Client: What surface does my 66-residue minibinder cover on its target, a TfoX C-terminal domain-containing protein from Planctomycetota?

The target sequence is: MLTWACVGESSMSSKIRMLRNIGPLSSRWLRDAGLIFVDQLRSLGPVAVYQLLQSKGYPVSRNLLWALAAGLQDRDWRELTLDEKSQLEKQLLE

The starting binder is: PSERQKEILARLRRRGLRVVVRHADRLDDIERRGGSISEAQRERGMYETAIAIHAAIRAAERELNQ

Folding the sequences together gives this model.
């Protein structure tokens, strides 16, 4: 009988397709851009990920930006406050 | 001095993102033309490095803006 190897969540980054708020279409765009793991999105941050997809020609919307930012915090995108959205938009203009 | 530092970091962050995009495009090109496994692995490494550098610039920006 095979014993389960030690499996720690901290030793393997979650895949983007499992990230809260990210649907199949957005997940496909991210994979096509070379992004598979949530840690890559966390390293770039939601604004840079949005801009990367935009620069590759995907029809991104602000809802995707909210989904990325909230998903990385394990929150529903509808929970983002106006202040949080304003900060994200400020970063886009920087 | 602090305002100049913020502007310098913002410019570096924007340039860093352009480098990330460039490597994403190169990786896509390798896949389209059927490039070698070695070529793809090298480009993947540069893509990951570009992402890390952009993240470091972002971290420096957050620290300066506190």
């Amino acid at each position: 009988m095979l014993t389960w190897a030690c499996v720690g969540e901290s030793s393997m980054s979650s895949k983007i397709r499992m990230l809260r708020n990210i649907g199949p279409l957005s997940s496909r765009w991210l994979r096509d851009a070379g992004l598979i793991f949530v840690d890559q999105l966390r390293s770039l941050g939601p604004v840079a990920v949005y801009q990367l997809l935009q620069s590759k020609g995907y029809p991104v919307s602000r809802n995707l930006l909210w989904a990325l930012a909230a998903g990385l915090q394990d929150r529903d995108w509808r929970e983002l406050t106006l202040d949080e959205k304003s900060q994200l938009e400020k970063q886009l203009l920087e | 001095p602090s305002e100049r530092q913020k502007e310098i970091l913002a410019r570096l962050r924007r340039r860093g993102l352009r480098v990330v995009v460039r490597h994403a495009d190169r990786l896509d090109d390798i896949e389209r033309r059927g490039g070698s496994i070695s070529e793809a692995q090298r480009e993947r490494g540069m893509y990951e490095t570009a992402i890390a550098i952009h993240a470091a610039i972002r971290a420096a920006e957050r620290e300066l803006n506190q």

Consultant: It covers a mostly helical patch. On the target, L44, A48 and L52 offer nonpolar surface, bordered by the A33 to L35 stretch and by polar Q40, S43, Q51, K56 and E94. Both binder helices lie against it. All structures and binding effects discussed here come from computation, and none from laboratory measurement. Each step makes replacements in the binder and is compared with the parent, the best design up to that point.

Client: What happens with L17W and I51V?

Consultant: Predicted affinity falls, and the binder sits differently. W17 lies against target L35, Q40 and L44, whereas L17 meets A48 and Q51. The shorter V51 gives up target L44 and only grazes S43. Extra bulk in one place and less in the other may spoil the fit. The starting design remains the parent.

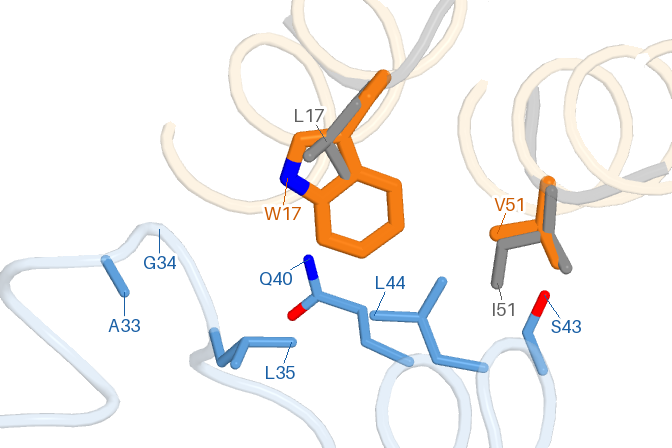
L17W and I51V near target L35, Q40, S43 and L44, with the old binder overlaid on the new pose; old side chains are gray, new ones orange and target residues blue. Dashes in these pictures mark polar contacts in a single prediction; some don't hold up in repeat predictions, and the text doesn't count them.

Client: And R14K with V20N?

Consultant: This pair is predicted to weaken binding greatly, leaving no reliable placement for the binder. In the parent, R14 hydrogen-bonds to the backbone of target E94, and V20 rests on target L44. Lysine keeps the charge but offers fewer hydrogen-bonding options, while asparagine brings a polar amide to a greasy contact. Either could be responsible, and neither is kept.

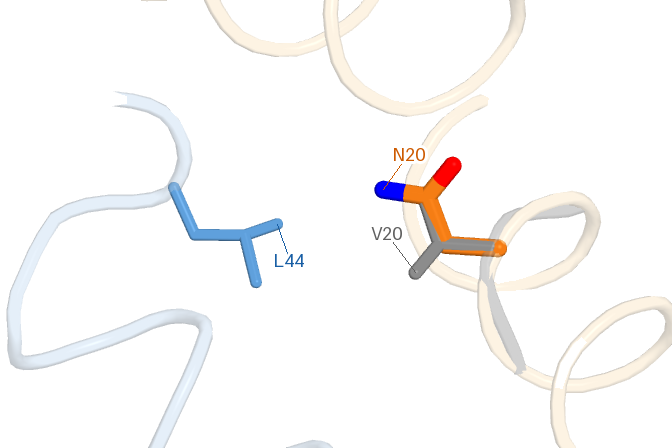
V20N beside target L44, overlaid on the parent's pose.

Client: What about L17F and E48N?

Consultant: Predicted affinity increases, so this becomes the parent. F17 keeps the leucine's contacts with target A48 and Q51 and also reaches L52. N48 hydrogen-bonds to target Q40, which the glutamate only brushes. A broader nonpolar face and a well-placed amide may both help, even though binder V21 loses target S55 and binder R44 loses its bond to the target G34 backbone.

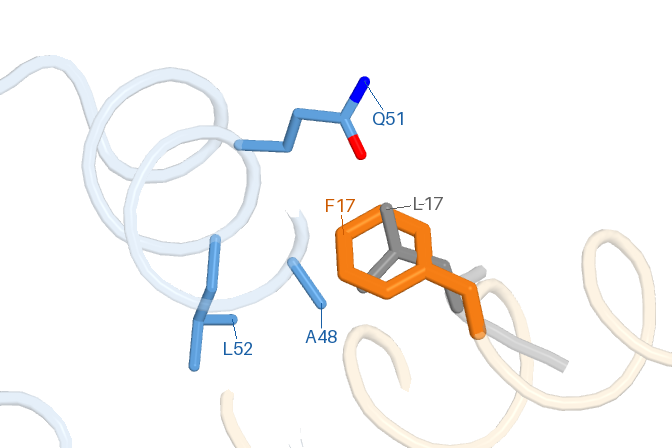
L17F with target A48, Q51 and L52.

Client: How do F17W and Y47W fare?

Consultant: The variant is expected to be a much weaker binder, with no dependable pose, and is dropped. The parent's Y47 lies along target A33, G34 and L35 and hydrogen-bonds to the A33 backbone. Tryptophan lacks the tyrosine hydroxyl, and its larger ring system may fit poorly there or in F17's place beside target L52.

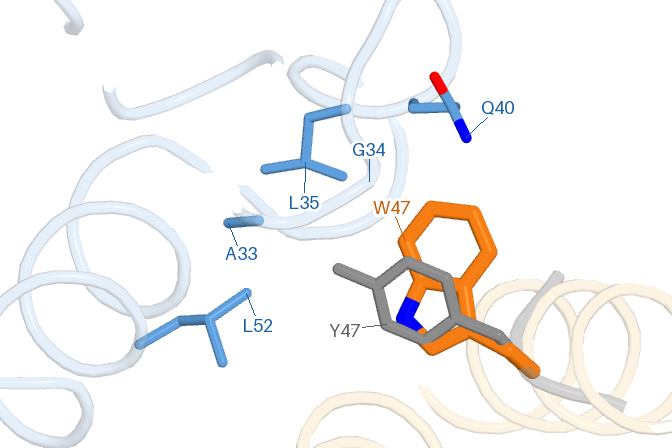
Y47W near target A33, G34 and L35, overlaid on the parent's pose.

Client: Suppose the replacements are V21A and Y47K?

Consultant: Predicted affinity falls sharply, and the complex becomes uncertain. Alanine may be too short to cover target L52 as V21 does. Lysine is flexible and charged, unlike the flat ring that Y47 lays over target A33 to L35. The parent stands.

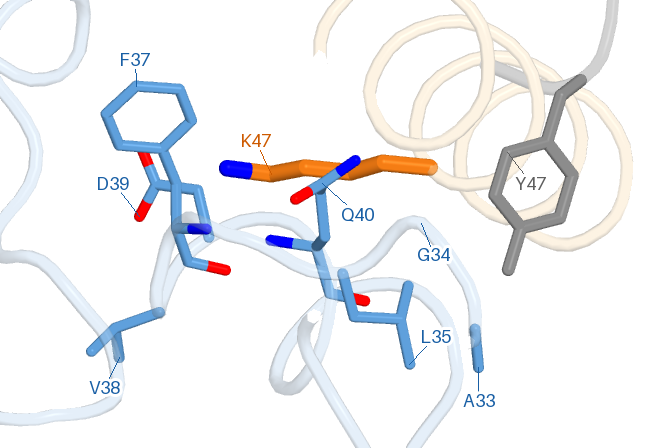
Y47K near target A33, G34 and L35, overlaid on the parent's pose.

Client: What do Y47L and I51A do?

Consultant: They are expected to reduce affinity greatly and are discarded. With no trustworthy pose, only the parent offers clues. Leucine is nonpolar, but its side chain cannot hydrogen-bond to the target A33 backbone, and alanine removes most of the side chain that I51 sets against target L44.

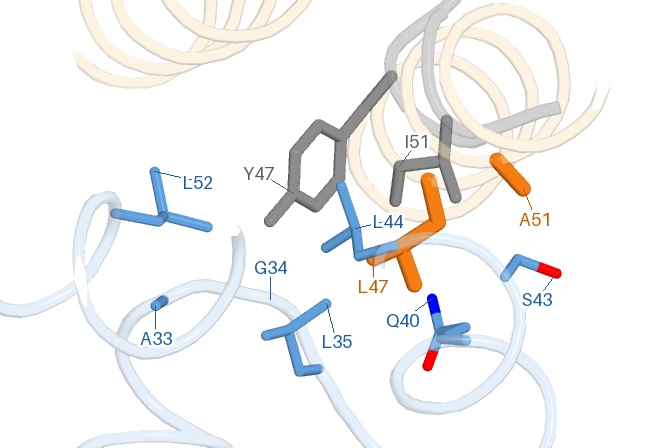
Y47L and I51A near target A33, L35 and L44, overlaid on the parent's pose.

Client: What is the effect of F17L and N48D?

Consultant: Predicted affinity decreases. L17 retains target Q51 but not A48 or L52, and D48, lacking the amide's hydrogen-bond donor, loses the bond to target Q40. Binder R44 regains its bond to the target G34 backbone, apparently without making up the difference. F17 and N48 stay, though their separate contributions are unresolved because both change together.

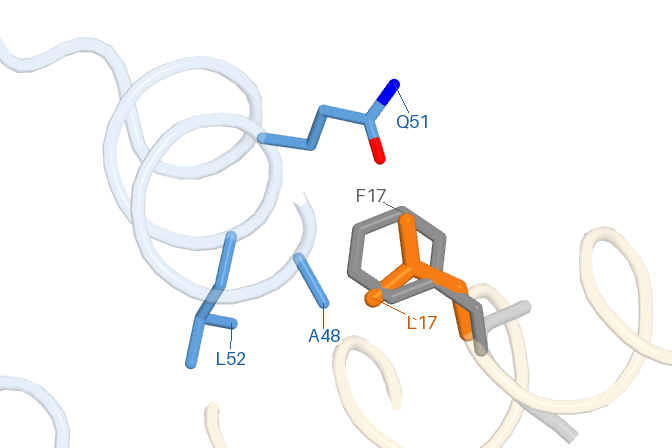
F17L with target A48, Q51 and L52.

Client: And D25S together with A55P?

Consultant: These are predicted to weaken binding substantially, and the pose shifts. In the parent, D25 forms a salt bridge with target K56 and A55 rests on target S43; neither new residue holds a consistent contact. Serine removes the charge, and proline may distort the second helix because its backbone cannot donate a hydrogen bond. Both are left behind.

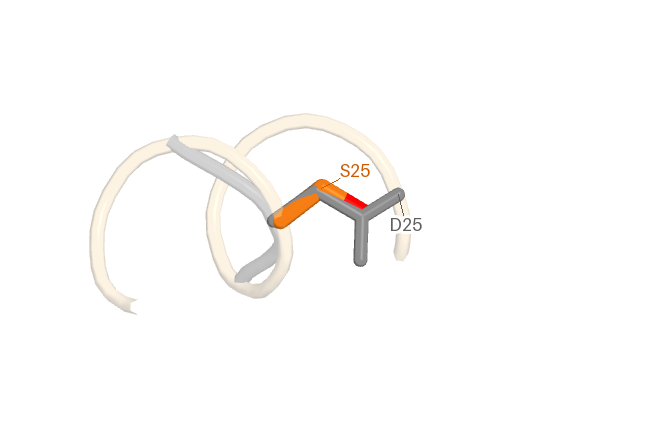
D25S, with the old binder overlaid on the new pose and no target residue near enough to draw.

Client: Where do F17I and D25Y lead?

Consultant: To a large fall in predicted affinity, so the parent holds. The binder settles elsewhere, with I17 making no lasting contact. Y25 trades the salt bridge with target K56 for packing against R31, G34 and I36 and backbone hydrogen bonds to R31 and G34. New contacts in a different pose need not repay the loss of the old ones.

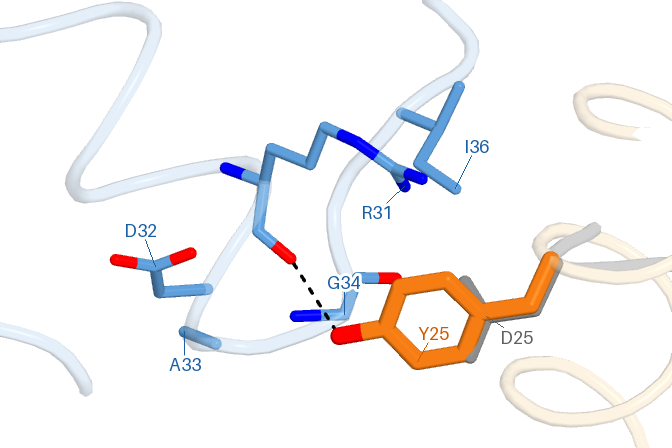
D25Y near target R31, G34 and I36, with the old binder overlaid on the new pose.

Client: How about F17H and R58W?

Consultant: A far weaker binder is expected, without a settled pose, and neither replacement carries forward. The parent's R58 lies against target L44 and hydrogen-bonds to the backbone of S43 and L44. Tryptophan probably cannot match that reach and set of donors, while histidine is smaller and more polar than F17, perhaps unsuited to target A48 and L52.

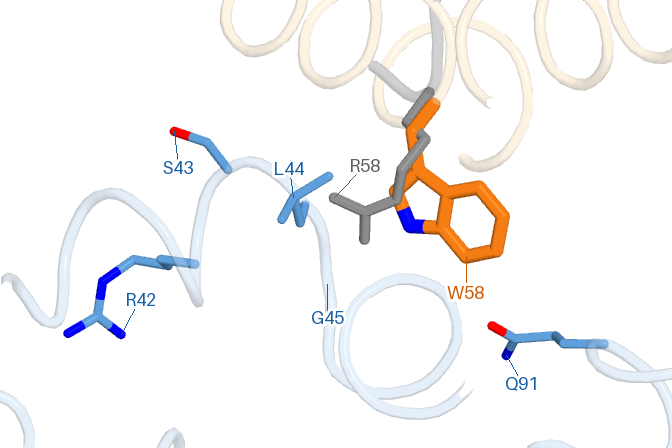
R58W near target R42, S43 and L44, overlaid on the parent's pose.

Client: What comes of R13I and R58H?

Consultant: Predicted affinity drops steeply, with no credible placement, so the parent is unchanged. Histidine may be too short for R58's bonds to the target backbone. R13 only skims target E94 in the parent, but isoleucine removes a positive charge near that acid, so it may share the blame.

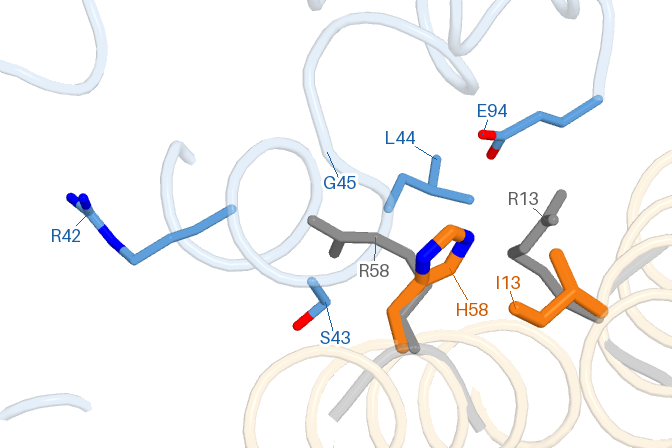
R58H and R13I near target S43, L44 and E94, overlaid on the parent's pose.

Client: And R13N with H54L?

Consultant: This combination is predicted to weaken binding severely and is set aside. No pose is convincing. The parent's R13 has only its slight contact with target E94, and H54 lies on target L44, which leucine ought to suit. The lost charge or the lost ring may matter, but the contacts give no clear explanation.

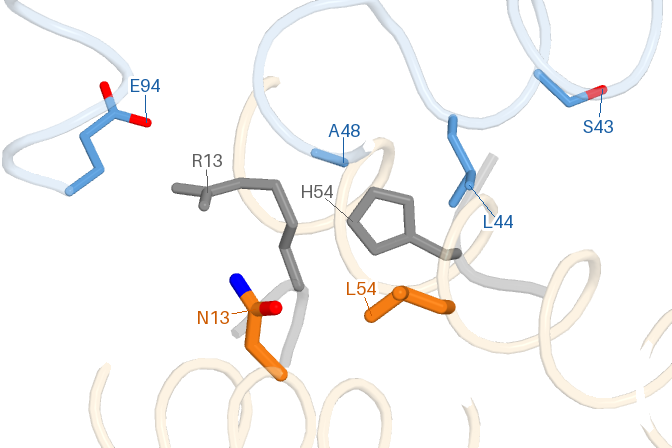
H54L and R13N with target L44, A48 and E94.

Client: What follows from V21W and Y47I?

Consultant: Expect much lower predicted affinity and no well-defined complex. Tryptophan may crowd the spot where V21 meets target L52, and isoleucine has neither ring nor hydroxyl for target A33 to L35. The parent stays. Each replacement of Y47 so far accompanies a large predicted loss, though always alongside another change.

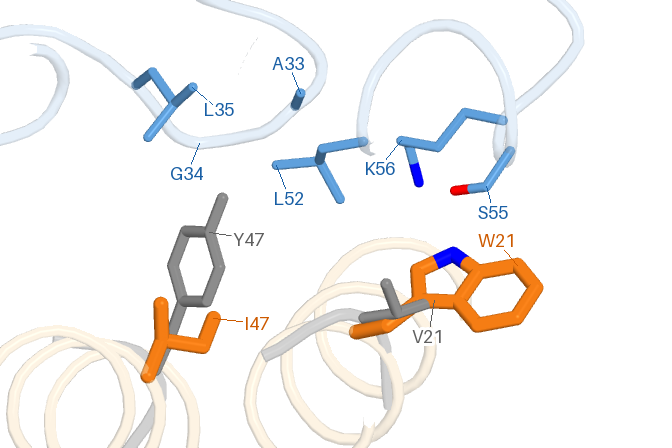
V21W and Y47I near target A33, L35 and L52, overlaid on the parent's pose.

Client: What about P1A and D28E?

Consultant: Together they are expected to enhance affinity, giving a new parent. D28 hardly reaches target K56, but E28, longer by a methylene, forms a salt bridge with it. Position 1 has no regular target contact before or after. The bridge is the likelier explanation, although the replacements are not tested separately.

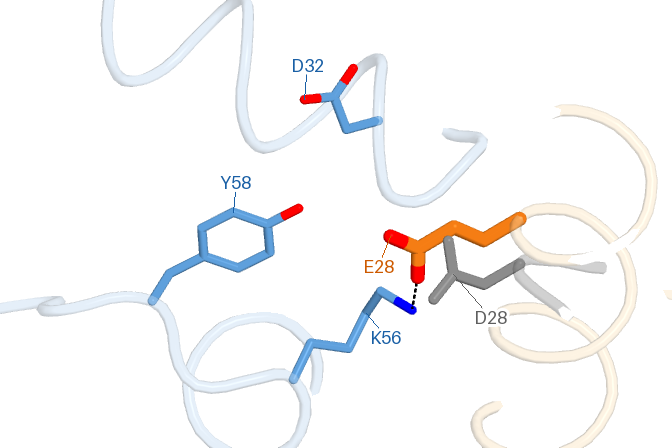
D28E with target D32, K56 and Y58.

Client: How do H54F and A55G compare?

Consultant: Predicted affinity rises, and the parent now carries both. F54 covers target A48 as well as the L44 that histidine meets, while G55 all but leaves target S43. Binder I51 gains contact with target Q40, and binder R58 adds a hydrogen bond to the target R42 backbone. The more hydrophobic ring may suit this patch, and glycine may let the helix sit closer.

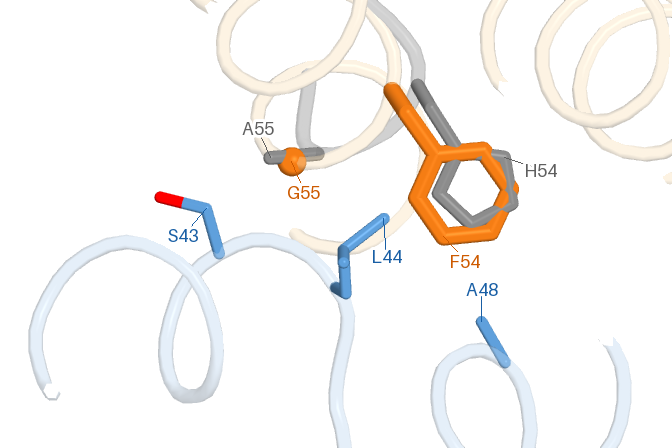
H54F and A55G with target S43, L44 and A48.

Client: What happens with A24P and R44M?

Consultant: They are predicted to weaken binding drastically, with no reliable pose, and are not kept. The parent's A24 only lightly meets target A33, L52 and K56, and its R44 is just as loose with target G34 and I36. Those contacts explain little. Proline may disrupt the first helix beside D25 and E28, though losing arginine's charge could also count.

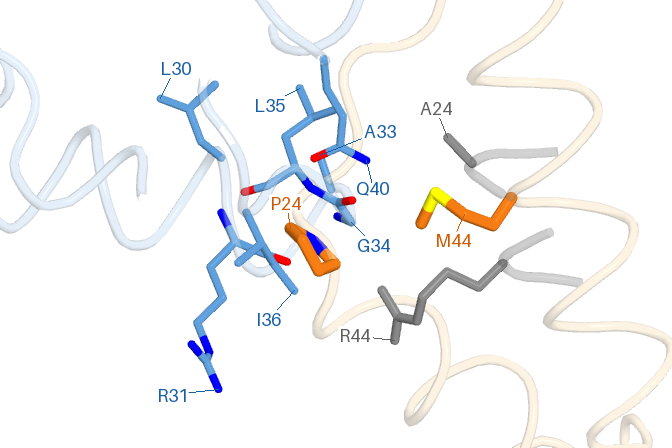
A24P and R44M near target A33, G34 and I36, overlaid on the parent's pose.

Client: Which design is best overall?

Consultant: The one carrying P1A, L17F, D28E, E48N, H54F and A55G. It is expected to be a much stronger binder than the start, and its interface is modelled with confidence.

Its sequence is: ASERQKEILARLRRRGFRVVVRHADRLEDIERRGGSISEAQRERGMYNTAIAIFGAIRAAERELNQ

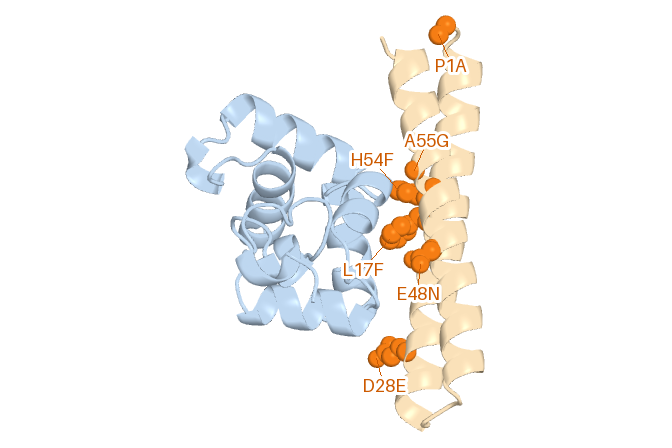
The whole final complex, with the target pale blue, the binder pale orange and side chains that differ from the start as orange spheres.

Client: So what does this target want from a binder?

Consultant: The predictions favor nonpolar cover over target L44, A48 and L52, from phenylalanines at binder positions 17 and 54, valines at 20 and 21, and isoleucine at 51. Around that center, they favor binder D25 and E28 pairing with target K56, and N48 offering an amide to target Q40. They also favor side chains that bond to the target backbone: Y47 at A33, and R58 along R42 to L44.

They disfavor designs with proline inside the helices, tryptophan at 17, 21, 47 or 58, smaller or polar residues in the nonpolar center, or replacements of R13, D25, Y47 or R58. Since every step changes a pair of residues, these preferences for individual positions remain inferences.